The binder, a 78-residue minibinder, covered one face of a helix in a BON domain-containing protein from Nitrospira, along with part of a neighbouring loop. This surface had a largely nonpolar centre bordered by charged side chains.

Target sequence: MNHFSSYSFSDGWHHIPALLIMALVFTSFGCGSPLGHDAEVSDRNEYIAGRVKVALMQEGLDAAPINIIVRNGVVTLGGFVEKGPQRQTAEKAASNVPGVDSVINDIQVK

Starting binder sequence: SDSEVIKKLYILAYTKLREISDDEEVEYDVFRILYRITERAGNLREIADYVRENIEETDDPEVAEILKEMLKLLEENL

The two are predicted to dock like this:
Amino acid sequence: MNHFSSYSFSDGWHHIPALLIMALVFTSFGCGSPLGHDAEVSDRNEYIAGRVKVALMQEGLDAAPINIIVRNGVVTLGGFVEKGPQRQTAEKAASNVPGVDSVINDIQVK
Amino acid sequence: SDSEVIKKLYILAYTKLREISDDEEVEYDVFRILYRITERAGNLREIADYVRENIEETDDPEVAEILKEMLKLLEENL
């Protein structure tokens, strides 16, 4: 009479925990964040962007509305600075960050 | 202002990394987390919530230590 494969074949309870385990694994939502030890492309871009942000702050450019976009090791800087030399300072700071292959400087001077 | 606190978070992370770790993986983790959080969140309270989540999720005590310092700074400014 067991035409149901519903005996608890070992999966029954184990898979209920599998739903709970999926939640418990937490993915981690961090969808890779908690596992950020791997050098995946998107994780590396986020690292580079954060390091560029610090580099700009260290040059005193933290108040300037500079946008940072990183794709495939290419950093694009956009937005505005108040003085012309600040454009080049921002570009140099970004270019010194490890993993930056090139910088596109789209910063405008207000 | 939120932008001033965010600046302080980046500087705190940078200075703490240099004090407590020479591990490139710790540096990768901290800056990826910080960038992702600060770009996703709409306010300091959300940033703090994400930091708390990451503290619970990381297995690396050095990453956790830096995240806890960031949380302290955030809580002082909420």

At the outset, the binder's first helix lay over target Gly50, Lys53, Val54, Met57, Gln58 and Asp62, while its second ran from target Asp43 past Tyr47 and Arg51 to Val54. All structures and outcomes described here were computed, and none was measured in an assay. Each candidate was compared with its parent, the best design up to that point.

## Candidate 1: D29M

Binding-wise, the D29M variant was predicted to be impaired. Neither aspartate nor methionine at this second-helix position made lasting contact with the target, so the contacts did not explain the loss.

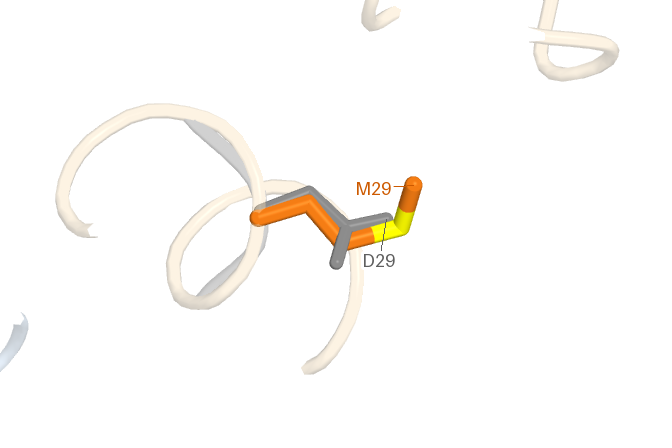
The D29M site, with the old side chain in gray, the new one in orange and no target residue (blue in other close-ups) near enough to draw. The close-ups each come from a single predicted structure, whose polar contacts are dashed; the discussion ignores those that don't recur across predictions.

## Candidate 2: Y28G and F31V

Modelled with the target, the Y28G/F31V variant appeared a much weaker binder. In the parent's second helix, Tyr28 rested against target Tyr47, and Phe31 against target Tyr47, Arg51 and Val54. Without both rings the binder could not be placed reliably, though neither mutation could be blamed individually.

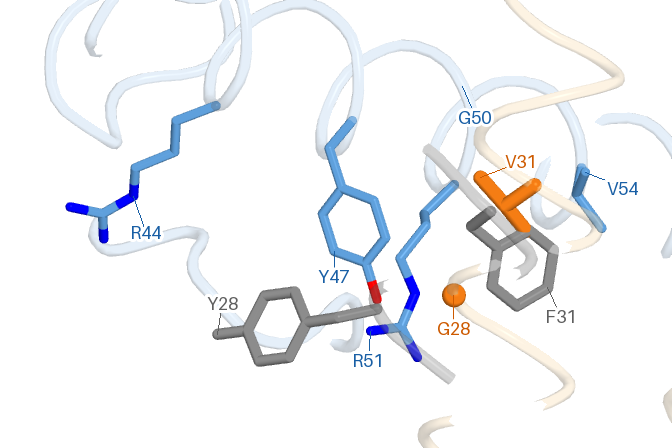
Y28G and F31V with target Arg44, Tyr47, Gly50, Arg51 and Val54.

## Candidate 3: F31D

Introducing F31D sharply decreased the binder's predicted affinity. Its position on the target became uncertain. Despite the nearby target Arg51, a small charged group was probably a poor replacement for a ring sheltered by target Tyr47 and Val54.

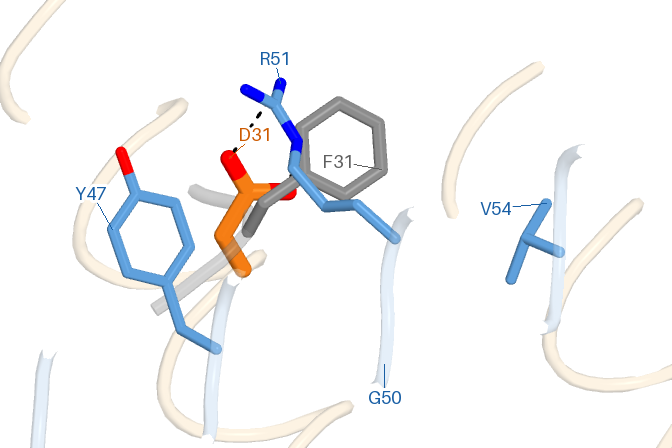
F31D with target Tyr47, Gly50, Arg51 and Val54.

## Candidate 4: Y10N and Y28V

Together, Y10N and Y28V were a large loss for predicted binding. Binder Tyr10, in the first helix, had covered target Gly50, Lys53, Val54 and Met57, while binder Tyr28 met target Tyr47. No dependable complex emerged, plausibly because so much aromatic surface was removed at once.

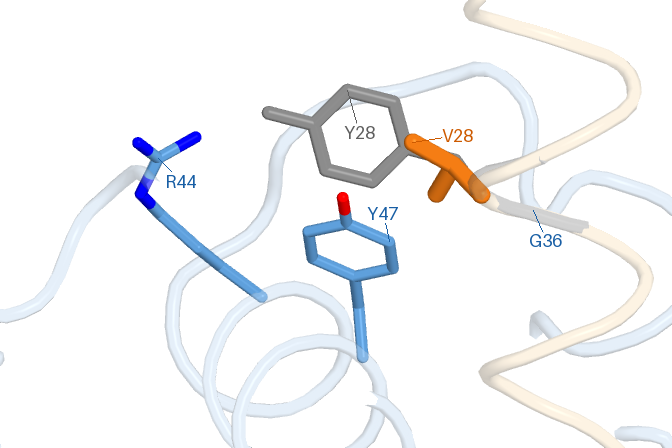
Y28V, overlaid on the parent's pose, with target Gly36, Arg44 and Tyr47.

## Candidate 5: L73I

In predicted binding, the L73I variant was improved, and it became the parent. This fourth-helix position had no steady contact with the target before or after. Altered packing within the binder was a possible cause, but the contacts offered no explanation.

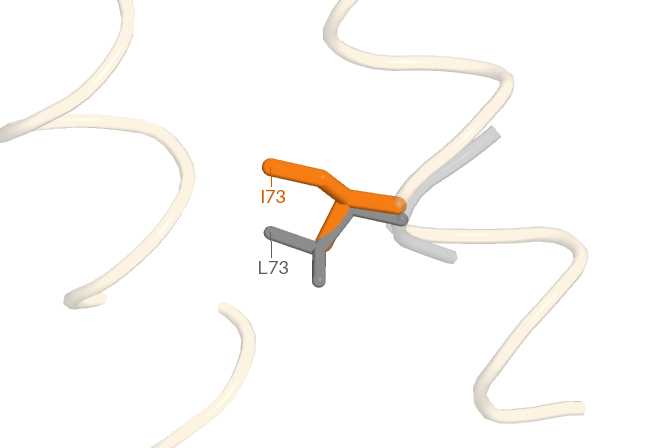
The L73I site, with no target residue close enough to show.

## Candidate 6: F31L

In the modelled complex, the F31L variant seemed about equal as a binder and was not retained. Leucine kept contact with target Tyr47 and Arg51 but lost Val54, and binder Tyr10 left target Gly50. Possibly in compensation, binder Arg32 formed a salt bridge with target Asp43, and binder Tyr35 hydrogen-bonded to the backbone of target Ile68.

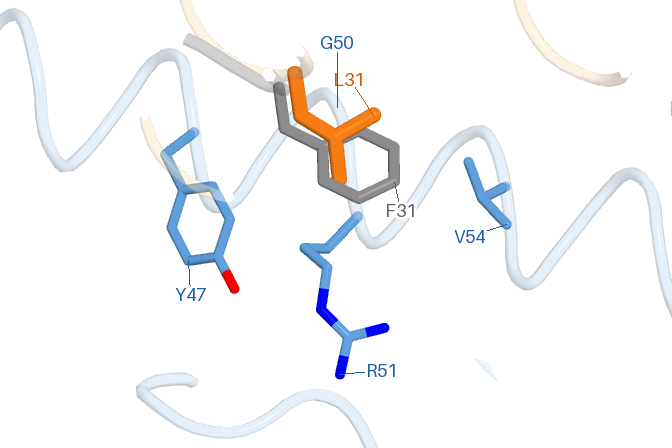
F31L with target Tyr47, Gly50, Arg51 and Val54.

## Candidate 7: E27D

Introducing E27D increased predicted affinity, and the mutation was carried forward. Like glutamate, this second-helix aspartate touched and hydrogen-bonded to target Tyr47 and formed a salt bridge with target Arg51. Being one methylene shorter, it may have held the same partners at a smaller cost in flexibility.

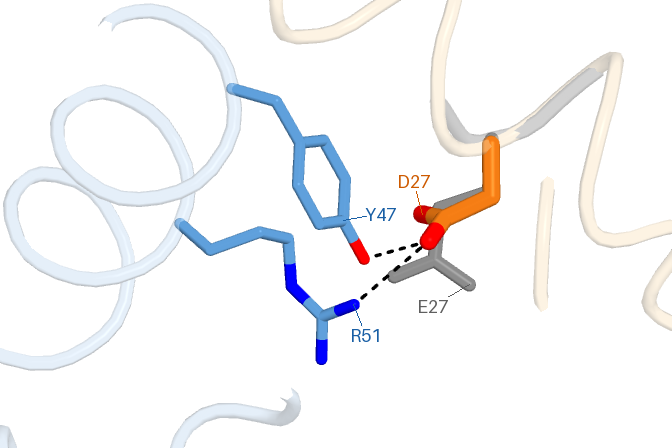
E27D with target Tyr47 and Arg51, the parent overlaid on the new pose.

## Candidate 8: Y35W

Y35W made little difference to predicted binding and was not kept. Binder Tyr35, in the second helix, lay against target Glu46, Ala49, Gly50 and Lys53. Tryptophan preserved these contacts and reached target Ile68, but binder Glu39 lost its salt bridge to target Lys53, perhaps cancelling any benefit.

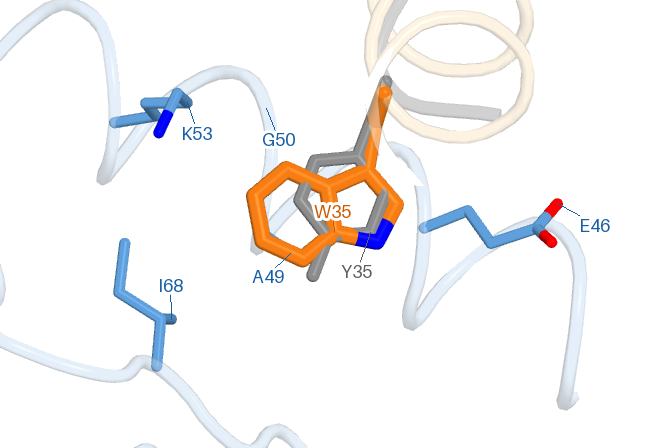
Y35W with target Glu46, Ala49, Gly50, Lys53 and Ile68.

## Candidate 9: F31Y

Computed binding was impaired in the F31Y variant. The ring still met target Tyr47, Arg51 and Val54, suggesting that the cost came from placing a polar hydroxyl in a sheltered site without a hydrogen-bond partner on the target.

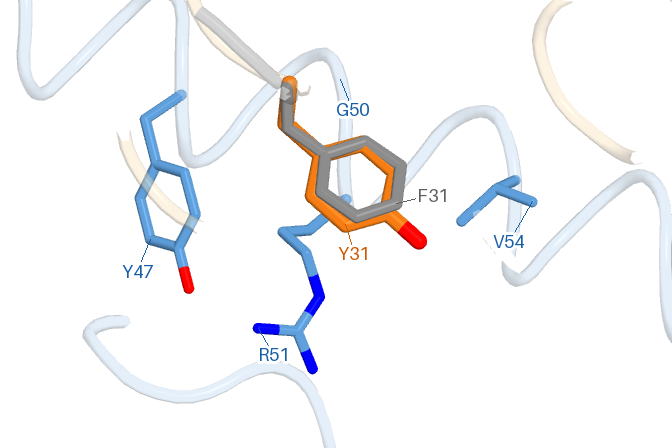
F31Y with target Tyr47, Gly50, Arg51 and Val54.

## Candidate 10: R32H

The R32H variant, modelled with the target, appeared a weaker binder. Histidine kept the second-helix arginine's contacts with target Asp43 and Tyr47 and added target Glu46. Being mostly neutral, however, it probably complemented this acidic patch less well.

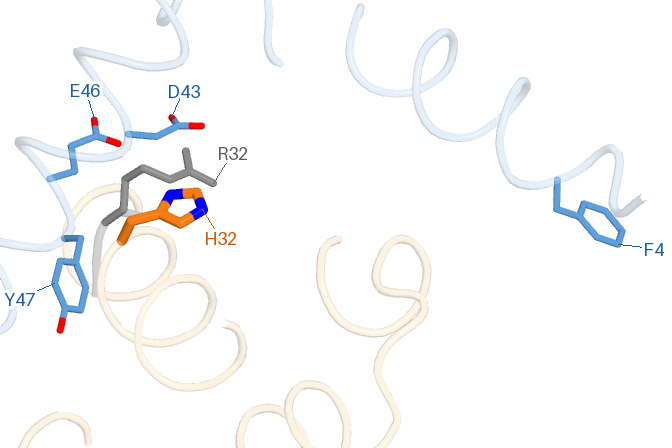
R32H with target Phe4, Asp43, Glu46 and Tyr47.

## Candidate 11: E24P and Y28F

Introducing E24P and Y28F raised predicted affinity, and both passed into the parent. Binder Phe28 stayed against target Asp43, Arg44 and Tyr47, giving up tyrosine's hydrogen bond to the Arg44 backbone. The binder shifted, and its Tyr35 lost contact with target Lys53. Binder position 24 made no lasting target contact in either form, although proline may have steadied the start of the second helix. The two contributions could not be separated.

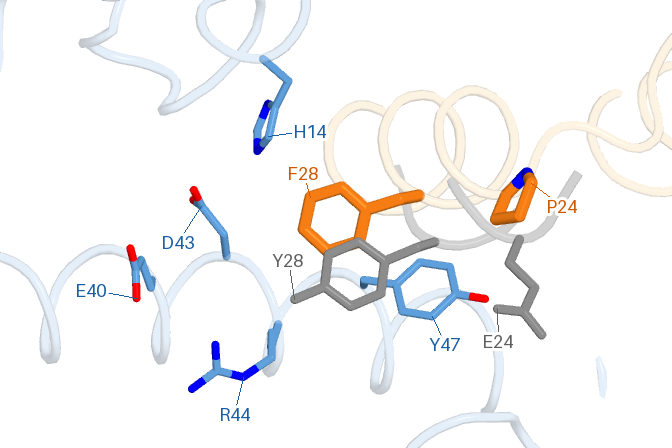
E24P and Y28F with target His14, Glu40, Asp43, Arg44 and Tyr47.

## Candidate 12: E39V

E39V was a large loss for computed binding. In the parent, second-helix Glu39 formed a salt bridge with target Lys53. With uncharged valine there, the binder had no well-defined placement, suggesting that this charge pair helped to anchor it.

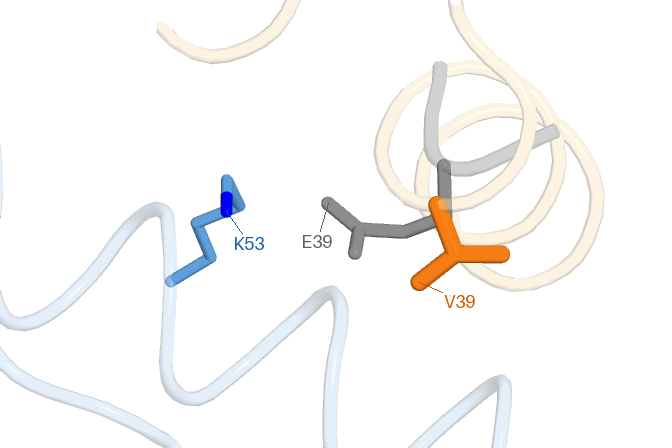
E39V, overlaid on the parent's pose, with target Lys53.

## Candidate 13: L67F

Predicted binding was essentially unchanged in the L67F variant, so the parent stood. Neither residue at this fourth-helix position steadily engaged the target. Binder Tyr35 regained contact with target Lys53, without evident benefit.

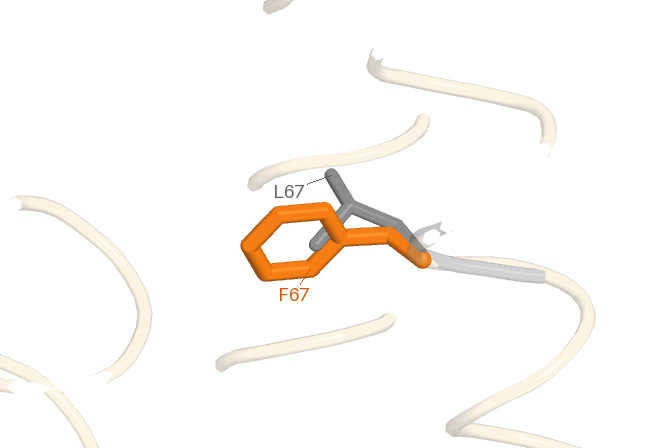
The L67F site, with no target residue within drawing range.

## Candidate 14: D59E

Modelled in complex, the D59E variant seemed no different as a binder and was set aside. The aspartate in this binder loop had no regular target partner, and although the binder shifted, glutamate only grazed target His15.

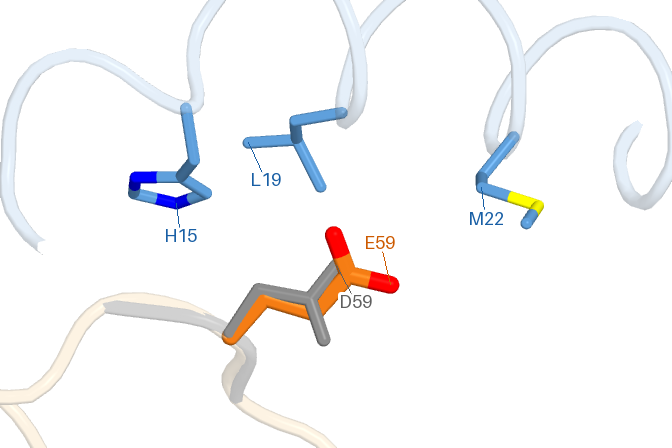
D59E with target His15, Leu19 and Met22, the parent overlaid on the new pose.

## Candidate 15: Y35N

Introducing Y35N greatly decreased predicted affinity. Binder Tyr35 had covered target Glu46, Ala49 and Gly50, and with asparagine the arrangement of the complex became uncertain. Since tryptophan had been tolerated, this shallow patch apparently called for a broad ring.

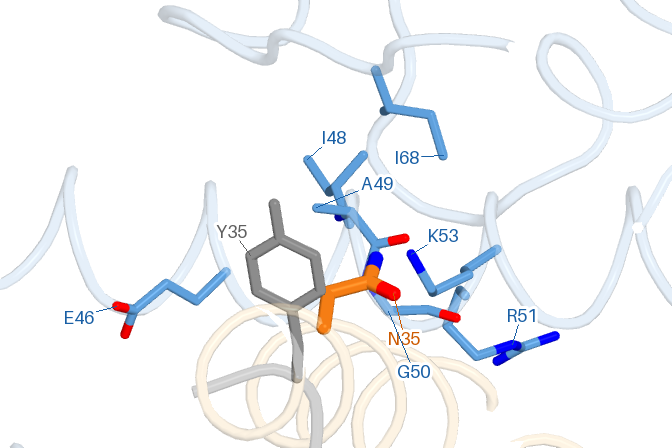
Y35N, overlaid on the parent's pose, with target Glu46, Ile48, Ala49, Gly50, Arg51, Lys53 and Ile68.

## Candidate 16: Y10Q

Y10Q was a major loss for predicted binding. Binder Tyr10 had spanned target Gly50, Lys53, Val54 and Met57, whereas the variant could not be positioned with confidence. A flexible amide probably could not replace the flat ring, consistent with the earlier pair containing Y10N.

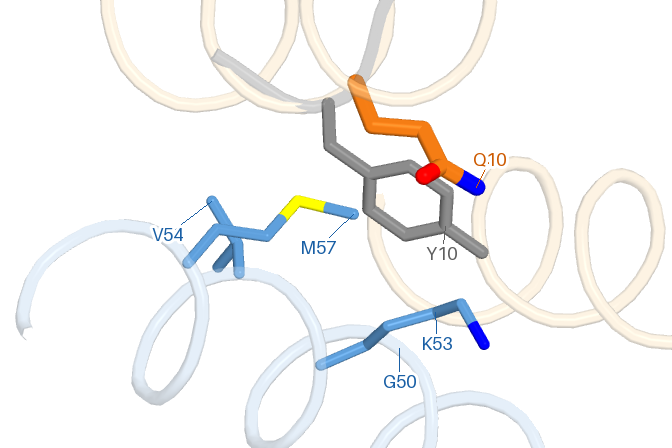
Y10Q, overlaid on the parent's pose, with target Gly50, Lys53, Val54 and Met57.

## Candidate 17: I11L and D27E

Binding was predicted to be impaired in the I11L/D27E variant. First-helix Ile11 had only brushed target Val54, Met57 and Gln58, and leucine brushed just the last two. Binder Glu27 retained target Tyr47 and Arg51. The binder shifted, taking its Glu4 away from the like-charged target Asp62. Undoing E27D could account for the loss, leaving the effect of I11L unknown.

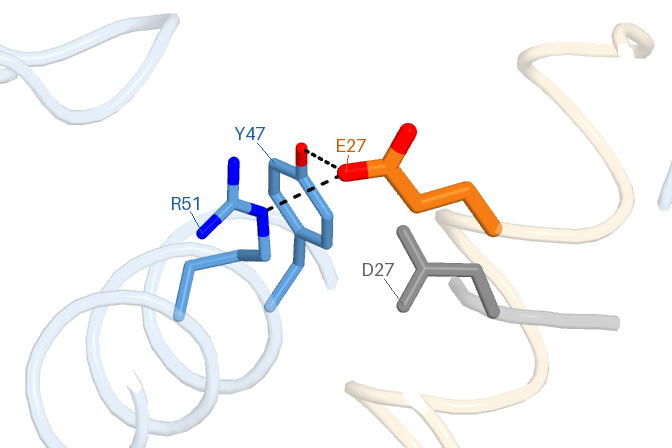
D27E with target Tyr47 and Arg51.

## Candidate 18: D27E and N43S

The modelled D27E/N43S variant was seemingly a weaker binder. Binder Glu27 again kept aspartate's interactions with target Tyr47 and Arg51, while binder loop position 43 had no persistent target contact either way. Candidate 7 pointed to the longer acid as the likelier cause, though N43S was not tested alone.

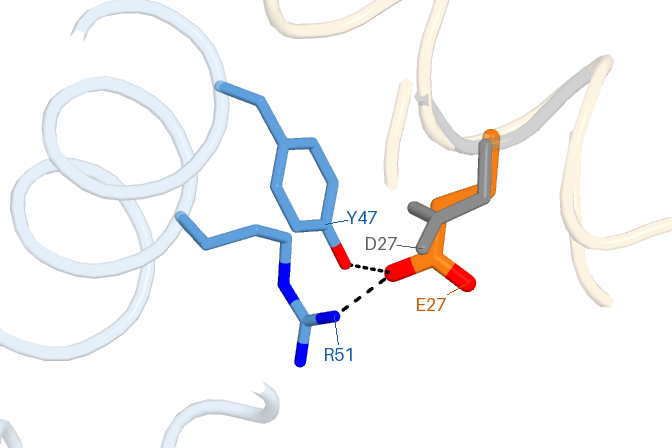
D27E with target Tyr47 and Arg51, the parent overlaid on the new pose.

## Candidate 19: F31I

Introducing F31I sharply lowered predicted affinity. Isoleucine kept target Tyr47 and Arg51 but exchanged Val54 for Gly50. As the binder shifted, its Lys7 left target Met57 and its Tyr10 left target Gly50. Binder Arg32 gained a salt bridge to target Asp43 and binder Glu4 moved away from target Asp62, but these did not compensate. Leucine had also lost Val54 yet was tolerated, so isoleucine's branching next to the backbone was the more plausible problem.

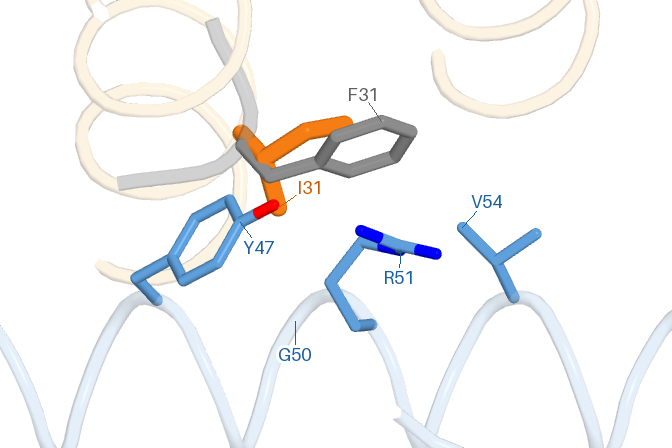
F31I with target Tyr47, Gly50, Arg51 and Val54.

## The final design and the target's preferences

The best design was candidate 11, which carried E24P, E27D, Y28F and L73I. It had a confidently modelled interface and was predicted to bind far better than the starting design.

Final binder sequence: SDSEVIKKLYILAYTKLREISDDPEVDFDVFRILYRITERAGNLREIADYVRENIEETDDPEVAEILKEMLKILEENL

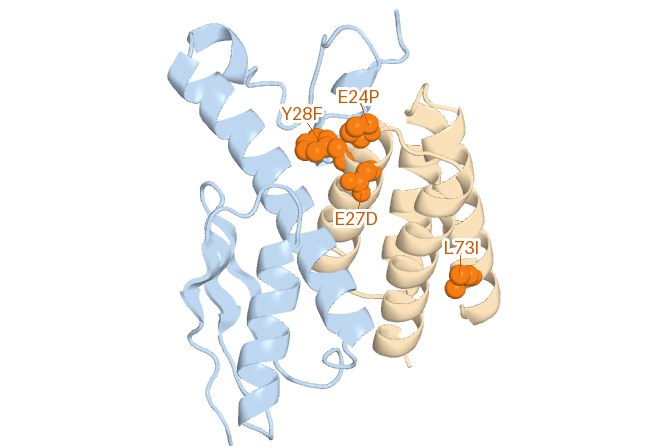
The final complex, with the target in pale blue, the binder in pale orange and side chains differing from the start as orange spheres.

The predictions favored aromatic binder residues along the target helix: Tyr10 over target Gly50, Lys53, Val54 and Met57, Phe31 against target Tyr47, Arg51 and Val54, and tyrosine or tryptophan at position 35 over target Ala49 and Gly50. Leucine was tolerated at binder position 31. Binder Phe28, beside target Tyr47, was favored in combination with Pro24, and binder Ile73 helped without steadily touching the target.

Around this core, the predictions favored complementary charges: aspartate rather than glutamate at binder position 27 for target Arg51, binder Glu39 for target Lys53, and binder Arg32 beside target Asp43. Binder Lys7, Tyr14 and Arg36 also contacted the target but were never varied. The choices to avoid were polar amides at binder positions 10 and 35, charged, hydroxyl-bearing or β-branched side chains at 31, and loss of charge at 32 or 39.